Binder designs against D-aminoacyl-tRNA deacylase

A tryptophan, carried on a loop beside an exposed strand, marked the site addressed here. It belonged to D-aminoacyl-tRNA deacylase, the enzyme that removes D-amino acids from mischarged tRNAs, and facing it was a minibinder of 75 residues. Every structure and outcome that follows was predicted by computation, and none was measured in an assay.

The target had this sequence: MKAIVQRVLSASVTVDSQLVSSISKGLLVFAAVGPDDDESDAANLAGKVLKMKFWDDEEGGKWKKNVIDIEGEILCVSQFTLLANTKKGSKPDFHGAMAPDRAKALYETFFQKVQQGYHPERVKDGVFQAMMQVALVNDGPVTLELNTPDKRAQLRPQKTDKLSKLKGTETPGSSSDAT

The starting binder had this one: GDDDDAGVTVTILDPDGGEPLDPPAPIGALSLAEARRRAAAIKERWKDRYSPEDLDSYASLYIELTARPEDLEAQ

Computed backbone of the complex, before any changes:
Amino acid sequence: MKAIVQRVLSASVTVDSQLVSSISKGLLVFAAVGPDDDESDAANLAGKVLKMKFWDDEEGGKWKKNVIDIEGEILCVSQFTLLANTKKGSKPDFHGAMAPDRAKALYETFFQKVQQGYHPERVKDGVFQAMMQVALVNDGPVTLELNTPDKRAQLRPQKTDKLSKLKGTETPGSSSDAT
Amino acid sequence: GDDDDAGVTVTILDPDGGEPLDPPAPIGALSLAEARRRAAAIKERWKDRYSPEDLDSYASLYIELTARPEDLEAQ
Repeated sequence: MKAIVQRVLSASVTVDSQLVSSISKGLLVFAAVGPDDDESDAANLAGKVLKMKFWDDEEGGKWKKNVIDIEGEILCVSQFTLLANTKKGSKPDFHGAMAPDRAKALYETFFQKVQQGYHPERVKDGVFQAMMQVALVNDGPVTLELNTPDKRAQLRPQKTDKLSKLKGTETPGSSSDAT
Repeated sequence: GDDDDAGVTVTILDPDGGEPLDPPAPIGALSLAEARRRAAAIKERWKDRYSPEDLDSYASLYIELTARPEDLEAQ
């Protein structure tokens, strides 16, 4: 699961020229659900968003306070184009990653975990799959990309099943169920 | 990733283009020495694009995000 987290002085979402939601000082979070993601990814990502320290303390110590410590707000927005990974690629590909209804359910789980971990009235949402106009005033700017681990890499440091499909040579016989 | 917290990675993005300033790094899992080495590499790589103040801010944030908390407390 991926998130883009931006520290903001303000942010808002508009759909069809109507303001859907807005926040003052806090975090703007763009979240994207991948095909292998589950509730543990949503929980981990929500926890990181809430705990990451983007603000100085009252004594001028840098990076000491999280969004909860400053009583800030959080605006969460779903974003499928993050899965296309178009930031360096010349060919965006977000087809076949996950069905939209499954992606919606897991995004809503992420959003609810952010709300439950903080204050429901300080955590705002956009409109899933709408053409959203997102406005923000950067604070800094500070922009992070968070990624939950690949479950295959986390559970098995190296398993050649997927890599052997790319190579096609190392496991033609014994892992022959791949062919 | 060996465990759940060590498995979540962070990347600081270029404020103008959204490009990664550095490859994905583990949250809270680097030694302080390694976090400082990577932060210095970020400053050198981007020195012609950002002010020294902005680069120092990004380097400081990178260290706070990626270094082991116990190492940061000792500092």

At the start, the binder's first strand ran alongside the target's, with binder Thr9, Thr11 and Leu13 making backbone hydrogen bonds to target Asn147, Glu145 and Thr143. The binder's second helix lay against the tryptophan, Trp63. Each design was made from the current lead, meaning the best so far, and compared with it.

The first design changed binder leucine 13 to threonine, which probably impaired binding, as modelled. The leucine had rested on target Thr143, Leu144 and Glu145, whereas the variant could not be placed reliably on the target. Threonine can make the same backbone bond, so the likely loss was the larger nonpolar side chain. The starting design remained the current lead.

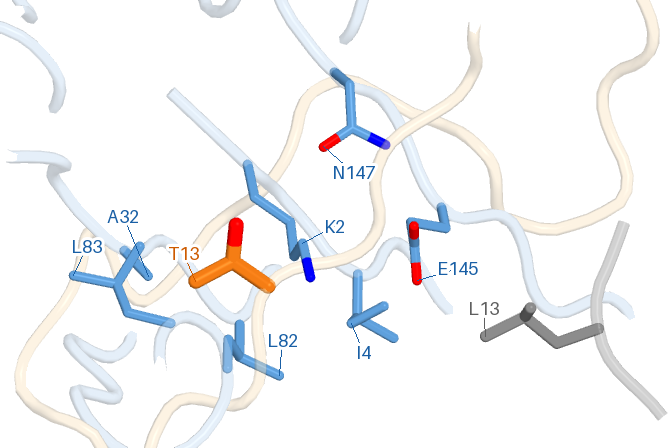
Binder leucine 13 (gray) to threonine (orange), with the variant laid onto the earlier pose and target residues including Ile4 and Glu145 in blue. Only one of the repeated predictions is pictured each time, with dashes for its possible hydrogen bonds; a bond that most other predictions lack is treated as absent in the text.

Changing serine 60 to valine, in the binder's second helix, appeared to weaken predicted binding. The serine had formed a hydrogen bond with target Trp63, and no dependable binding arrangement emerged for the variant. Valine lacks a hydroxyl and adds branched bulk, either of which could have mattered. Serine stayed.

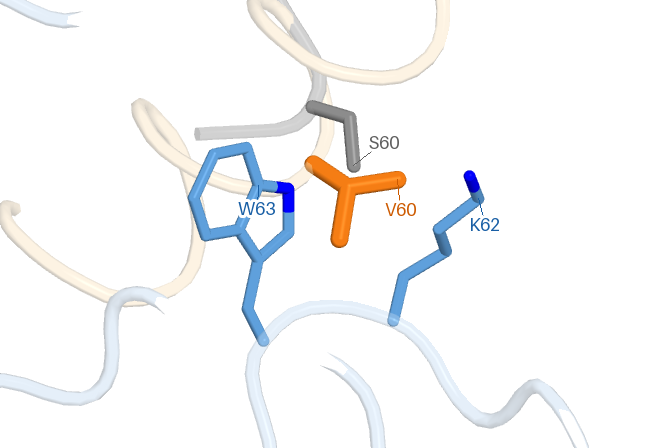
Binder serine 60 to valine, beside target Lys62 and Trp63.

The next design combined valine 8 to methionine with glutamate 64 to valine, and there was reason to expect much stronger binding. In a binder loop, Val8 had touched only target Lys48, while the longer, flexible methionine also reached Asn44, Leu45 and Thr148. On the helix, position 64 lay against target Trp63 before and after, and elsewhere binder Asp4 gained a salt bridge to target Lys51. This design alone could not divide the credit, and both mutations entered the current lead.

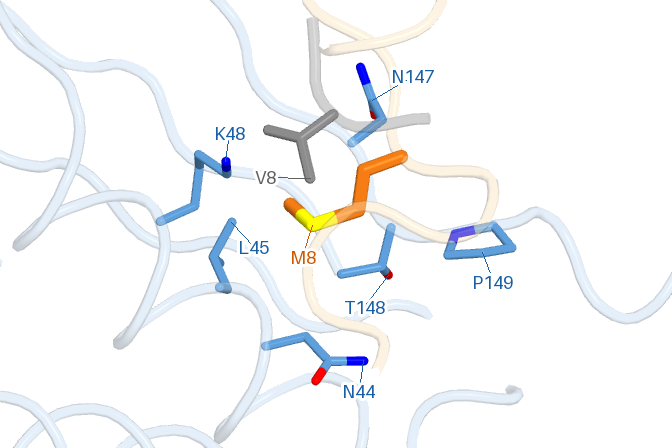
Binder valine 8 to methionine, among target Asn44, Leu45, Lys48 and Thr148.

With binder arginine 68 changed to threonine, the hold on the target was predicted to stay about the same. Neither residue made a lasting target contact from this loop, which probably explained the indifference. The mutation was not kept.

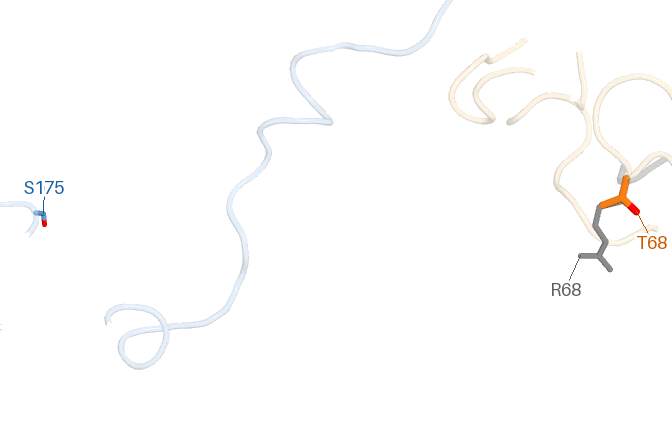
Binder arginine 68 to threonine, with target Ser175.

Leucine 61 to isoleucine, in the binder's second helix, probably cost a great deal of binding, according to the prediction. Leucine had leaned on target Trp63, and isoleucine touched Phe54 as well. Binder Leu13 picked up target Ile4, while the Asp4 salt bridge disappeared. These contacts did not readily explain so large a drop, though isoleucine branches next to the backbone and may have suited the helix less well. Leucine was retained.

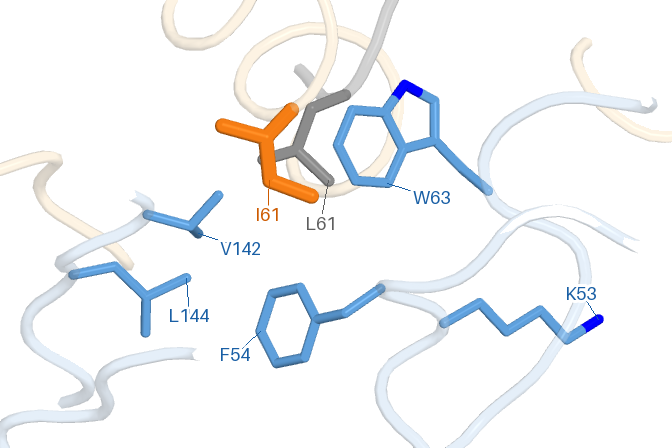
Binder leucine 61 to isoleucine, near target Phe54, Trp63 and Val142.

Serine 57 to aspartate, on the same helix, appeared to improve computed binding. The serine had only grazed target Trp63, but the aspartate formed a salt bridge with target Lys62, and that pairing of opposite charges was the likely benefit. Binder Asp4 lost its bridge to target Lys51 here too, which suggested it was dispensable. This design became the current lead.

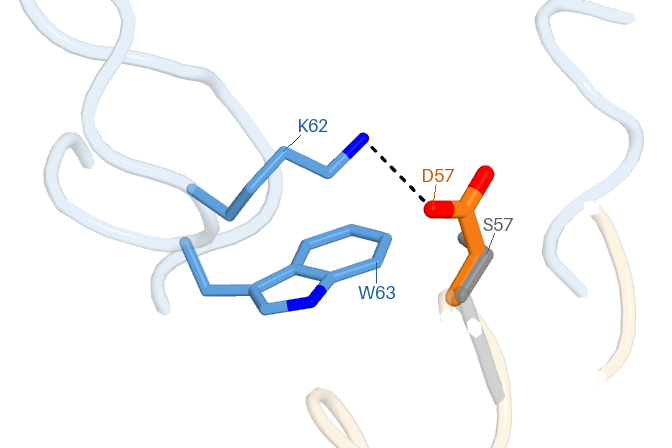
Binder serine 57 to aspartate, beside target Lys62 and Trp63.

For isoleucine 12 to leucine, in the binder's strand, there was reason to expect neither stronger nor weaker binding. Both isomers sat against target Leu144. Binder Leu61 gained contact with target Phe54 as binder Leu65 lost contact with Leu144, apparently an even trade. The current lead kept isoleucine.

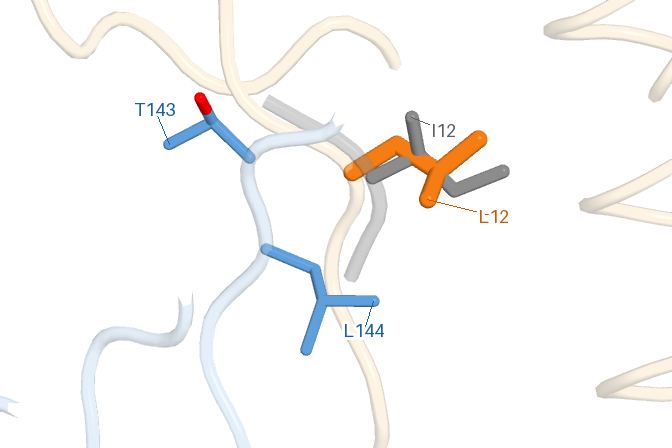
Binder isoleucine 12 to leucine, next to target Thr143 and Leu144.

Once binder methionine 8 was returned to valine, the hold was predicted to loosen sharply. Methionine had spanned target Asn44, Leu45, Lys48 and Thr148, and without it the binder found no convincing placement. Because Val64 was still present, this design isolated position 8 and suggested that methionine had supplied much of the earlier joint gain. Methionine stayed.

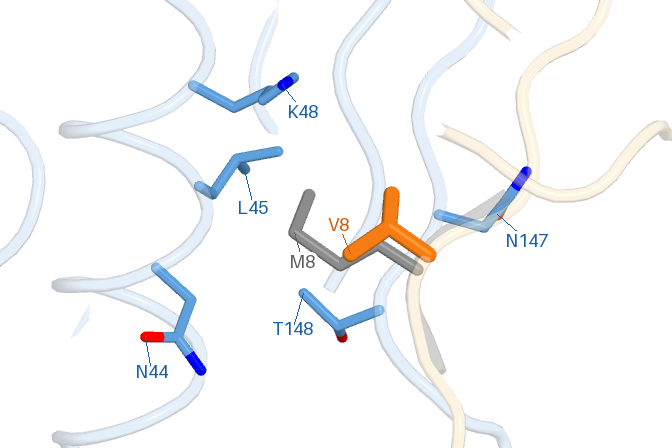
Binder methionine 8 to valine, laid onto the earlier pose near target Asn44, Leu45, Lys48 and Thr148.

Binder leucine 61 to proline probably damaged binding severely, as computed. The leucine had nestled against target Trp63, but the variant's position on the target was uncertain. Proline lacks the backbone hydrogen that a helix relies on, so it may have distorted this whole face of the binder. It was set aside.

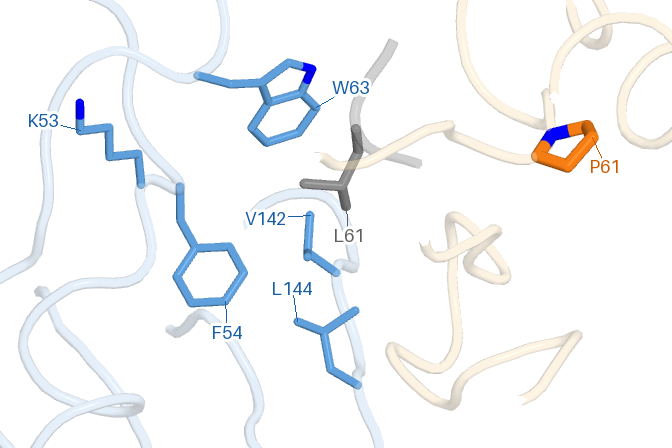
Binder leucine 61 to proline, laid onto the earlier pose near target Phe54 and Trp63.

Binder leucine 13 to glutamate appeared to impair predicted binding greatly. Where leucine had covered target Thr143, Leu144 and Glu145, glutamate gave no trustworthy complex. A negative charge near Glu145 may have compounded the loss of nonpolar surface already suspected with threonine. Leucine remained.

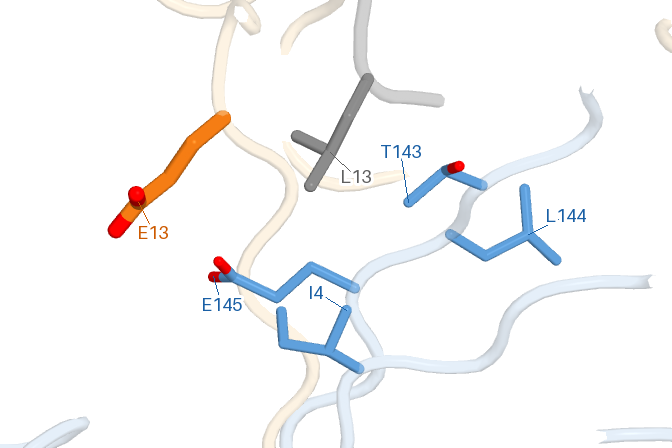
Binder leucine 13 to glutamate, laid onto the earlier pose by target Ile4, Thr143, Leu144 and Glu145.

With alanine 6 changed to phenylalanine, in the binder's opening loop, there was reason to expect weaker binding. Alanine had just brushed target Pro149, and the ring found no stable partner. So small a change in contacts left the decline largely unexplained. The mutation was dropped.

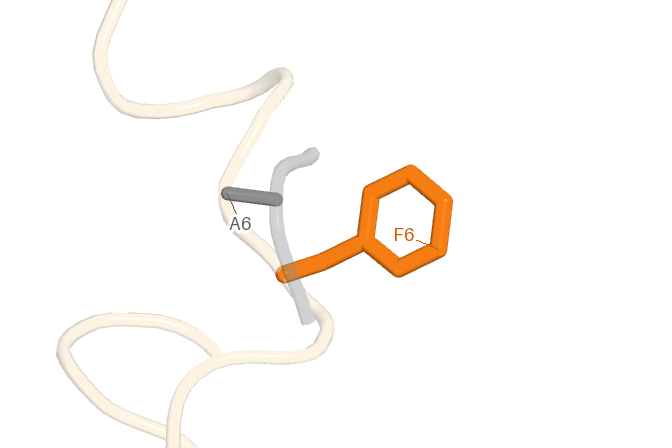
Binder alanine 6 to phenylalanine, with the old binder laid onto the new pose and no target residue near enough to draw.

When tyrosine 58 was changed to leucine in the second helix, the binder's hold was predicted to tighten. The tyrosine had scarcely reached target Pro141, whereas leucine settled against it. Binder Leu13 also gained target Ile4, and binder Leu61 gained target Phe54, so the smaller side chain may have let the surfaces fit more closely. This design became the current lead.

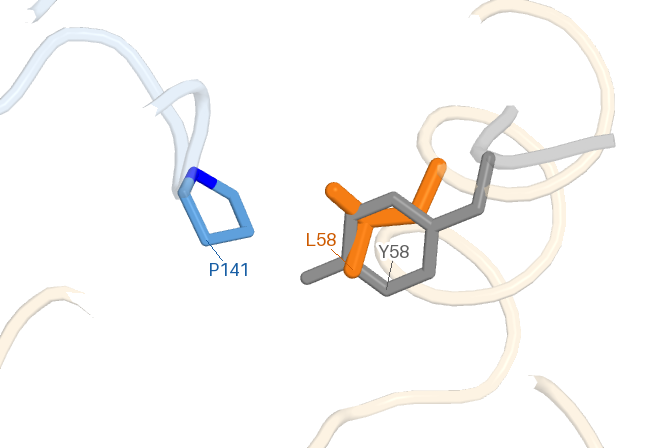
Binder tyrosine 58 to leucine, beside target Pro141.

Binder valine 64 to methionine probably made no real difference to modelled binding. Either residue lay on target Trp63, although binder Met8 lost touch with target Leu45 in the variant. Extra length seemed to buy nothing at this helix position, and valine stayed.

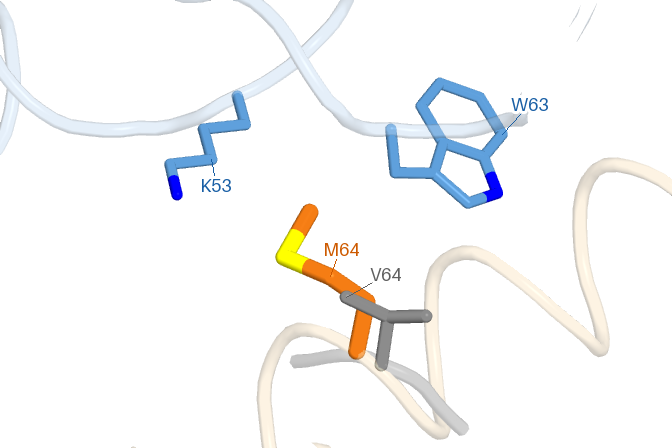
Binder valine 64 to methionine, near target Lys53 and Trp63.

Valine 10 to leucine, in the binder's strand, appeared to weaken computed binding drastically. Valine had fitted against target Leu144 and Leu146, but leucine only skimmed those residues and Glu145. A new contact between binder Asp57 and target Trp63 did not compensate. Valine's compact shape and preference for strands probably suited this spot, and it was kept.

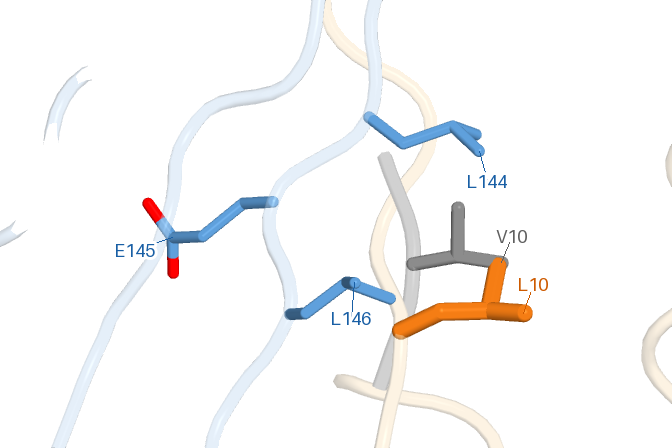
Binder valine 10 to leucine, opposite target Leu144, Glu145 and Leu146.

For binder aspartate 57 to phenylalanine, there was reason to expect far weaker binding. The ring lay against target Trp63 and Val142, but the salt bridge to Lys62 was gone. Binder Leu13 also parted from target Ile4, and binder Leu58 from target Pro141. Bulk here seemed to disturb the wider fit while giving up a useful charge, so aspartate remained.

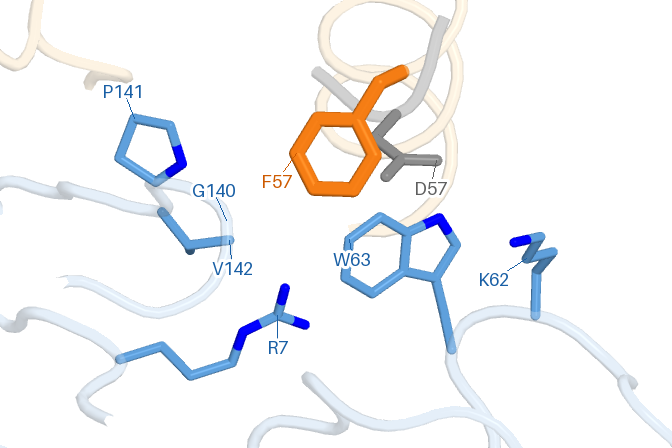
Binder aspartate 57 to phenylalanine, among target Lys62, Trp63, Pro141 and Val142.

With binder methionine 8 changed to glutamine, the hold was expected to slacken considerably. In the current lead, methionine touched target Leu45, Lys48 and Thr148, whereas glutamine met only Pro149. Glutamine is similar in length but polar, and valine is nonpolar but short, so the position appeared to need both reach and nonpolar character. Methionine was retained.

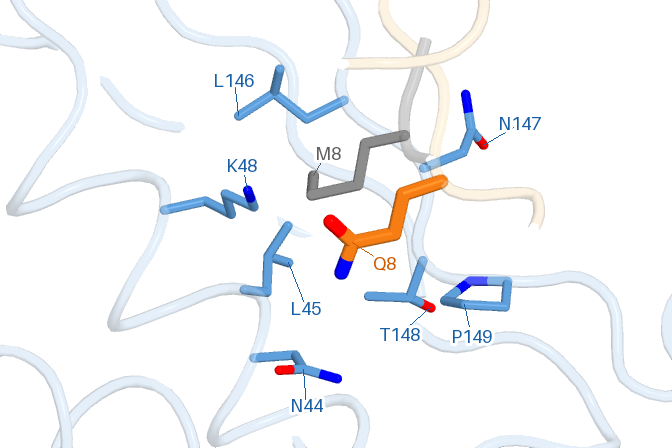
Binder methionine 8 to glutamine, near target Leu45, Lys48, Thr148 and Pro149.

Binder valine 10 to methionine, together with leucine 65 to glutamate, probably impaired binding heavily, as predicted. Met10 kept the strand's contacts with target Leu144 and Leu146. On the helix, Glu65 still touched target Met52 but exchanged Leu144 for a salt bridge with Lys48. Binder Asp5 also bridged to target Lys51, and binder Asp57 gained a backbone hydrogen bond with target Trp63. Crowding at position 10 or burial of charge at position 65 might have outweighed these additions, but neither mutation was tested alone. Neither was carried forward.

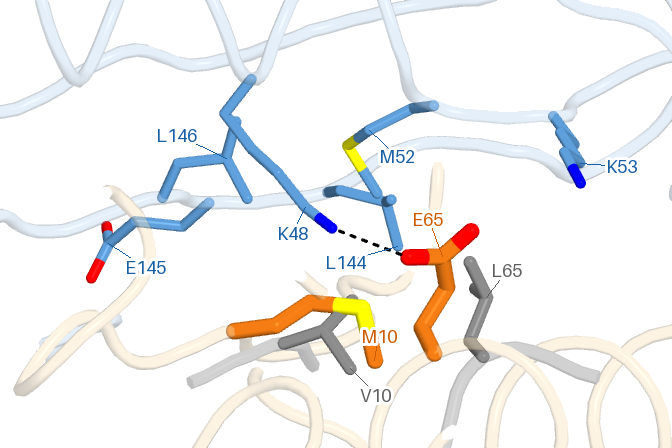
Binder valine 10 to methionine and leucine 65 to glutamate, with target Lys48, Met52, Leu144 and Leu146.

The best design overall carried valine 8 to methionine, serine 57 to aspartate, tyrosine 58 to leucine and glutamate 64 to valine. It was predicted to bind far better than the start, and its interface was modelled with confidence.

Its sequence was: GDDDDAGMTVTILDPDGGEPLDPPAPIGALSLAEARRRAAAIKERWKDRYSPEDLDDLASLYIVLTARPEDLEAQ

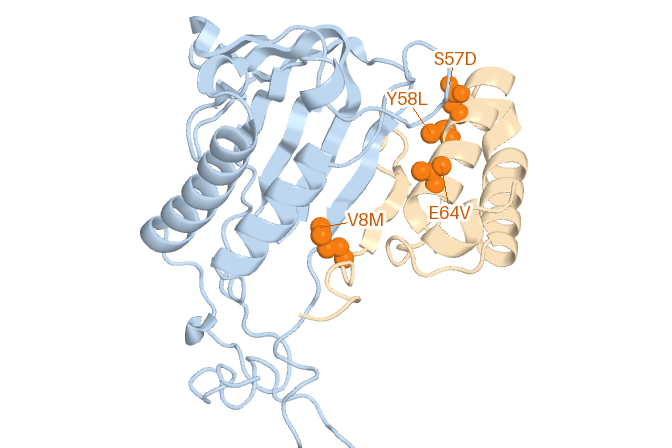
The whole final complex, with the target pale blue, the binder pale orange and side chains that differ from the start as orange spheres.

Taken together, the predictions favored a binder that paired its strand with target residues 143 to 147 and covered them with well-fitted nonpolar side chains. On the binder, that meant a compact valine at position 10 and leucine at 13, with either isoleucine or leucine at 12. Just before the strand, they favored a long, nonpolar methionine at 8, reaching target Leu45, Lys48 and Thr148.

Along the binder's helix, they favored aspartate at 57 facing target Lys62, leucine at 58 on target Pro141, and serine at 60 and leucine at 61 against target Trp63. Position 64 accepted valine or methionine, and the best design kept Leu65 on target Met52 and Leu144. The things to avoid were polar residues at 8 and 13, valine at 8 or 60, leucine at 10, aromatic bulk at 6, 57 and 58, and isoleucine or proline at 61. Added contacts alone did not ensure better predicted binding, which seemed to depend on each side chain suiting both its own backbone and the target surface opposite.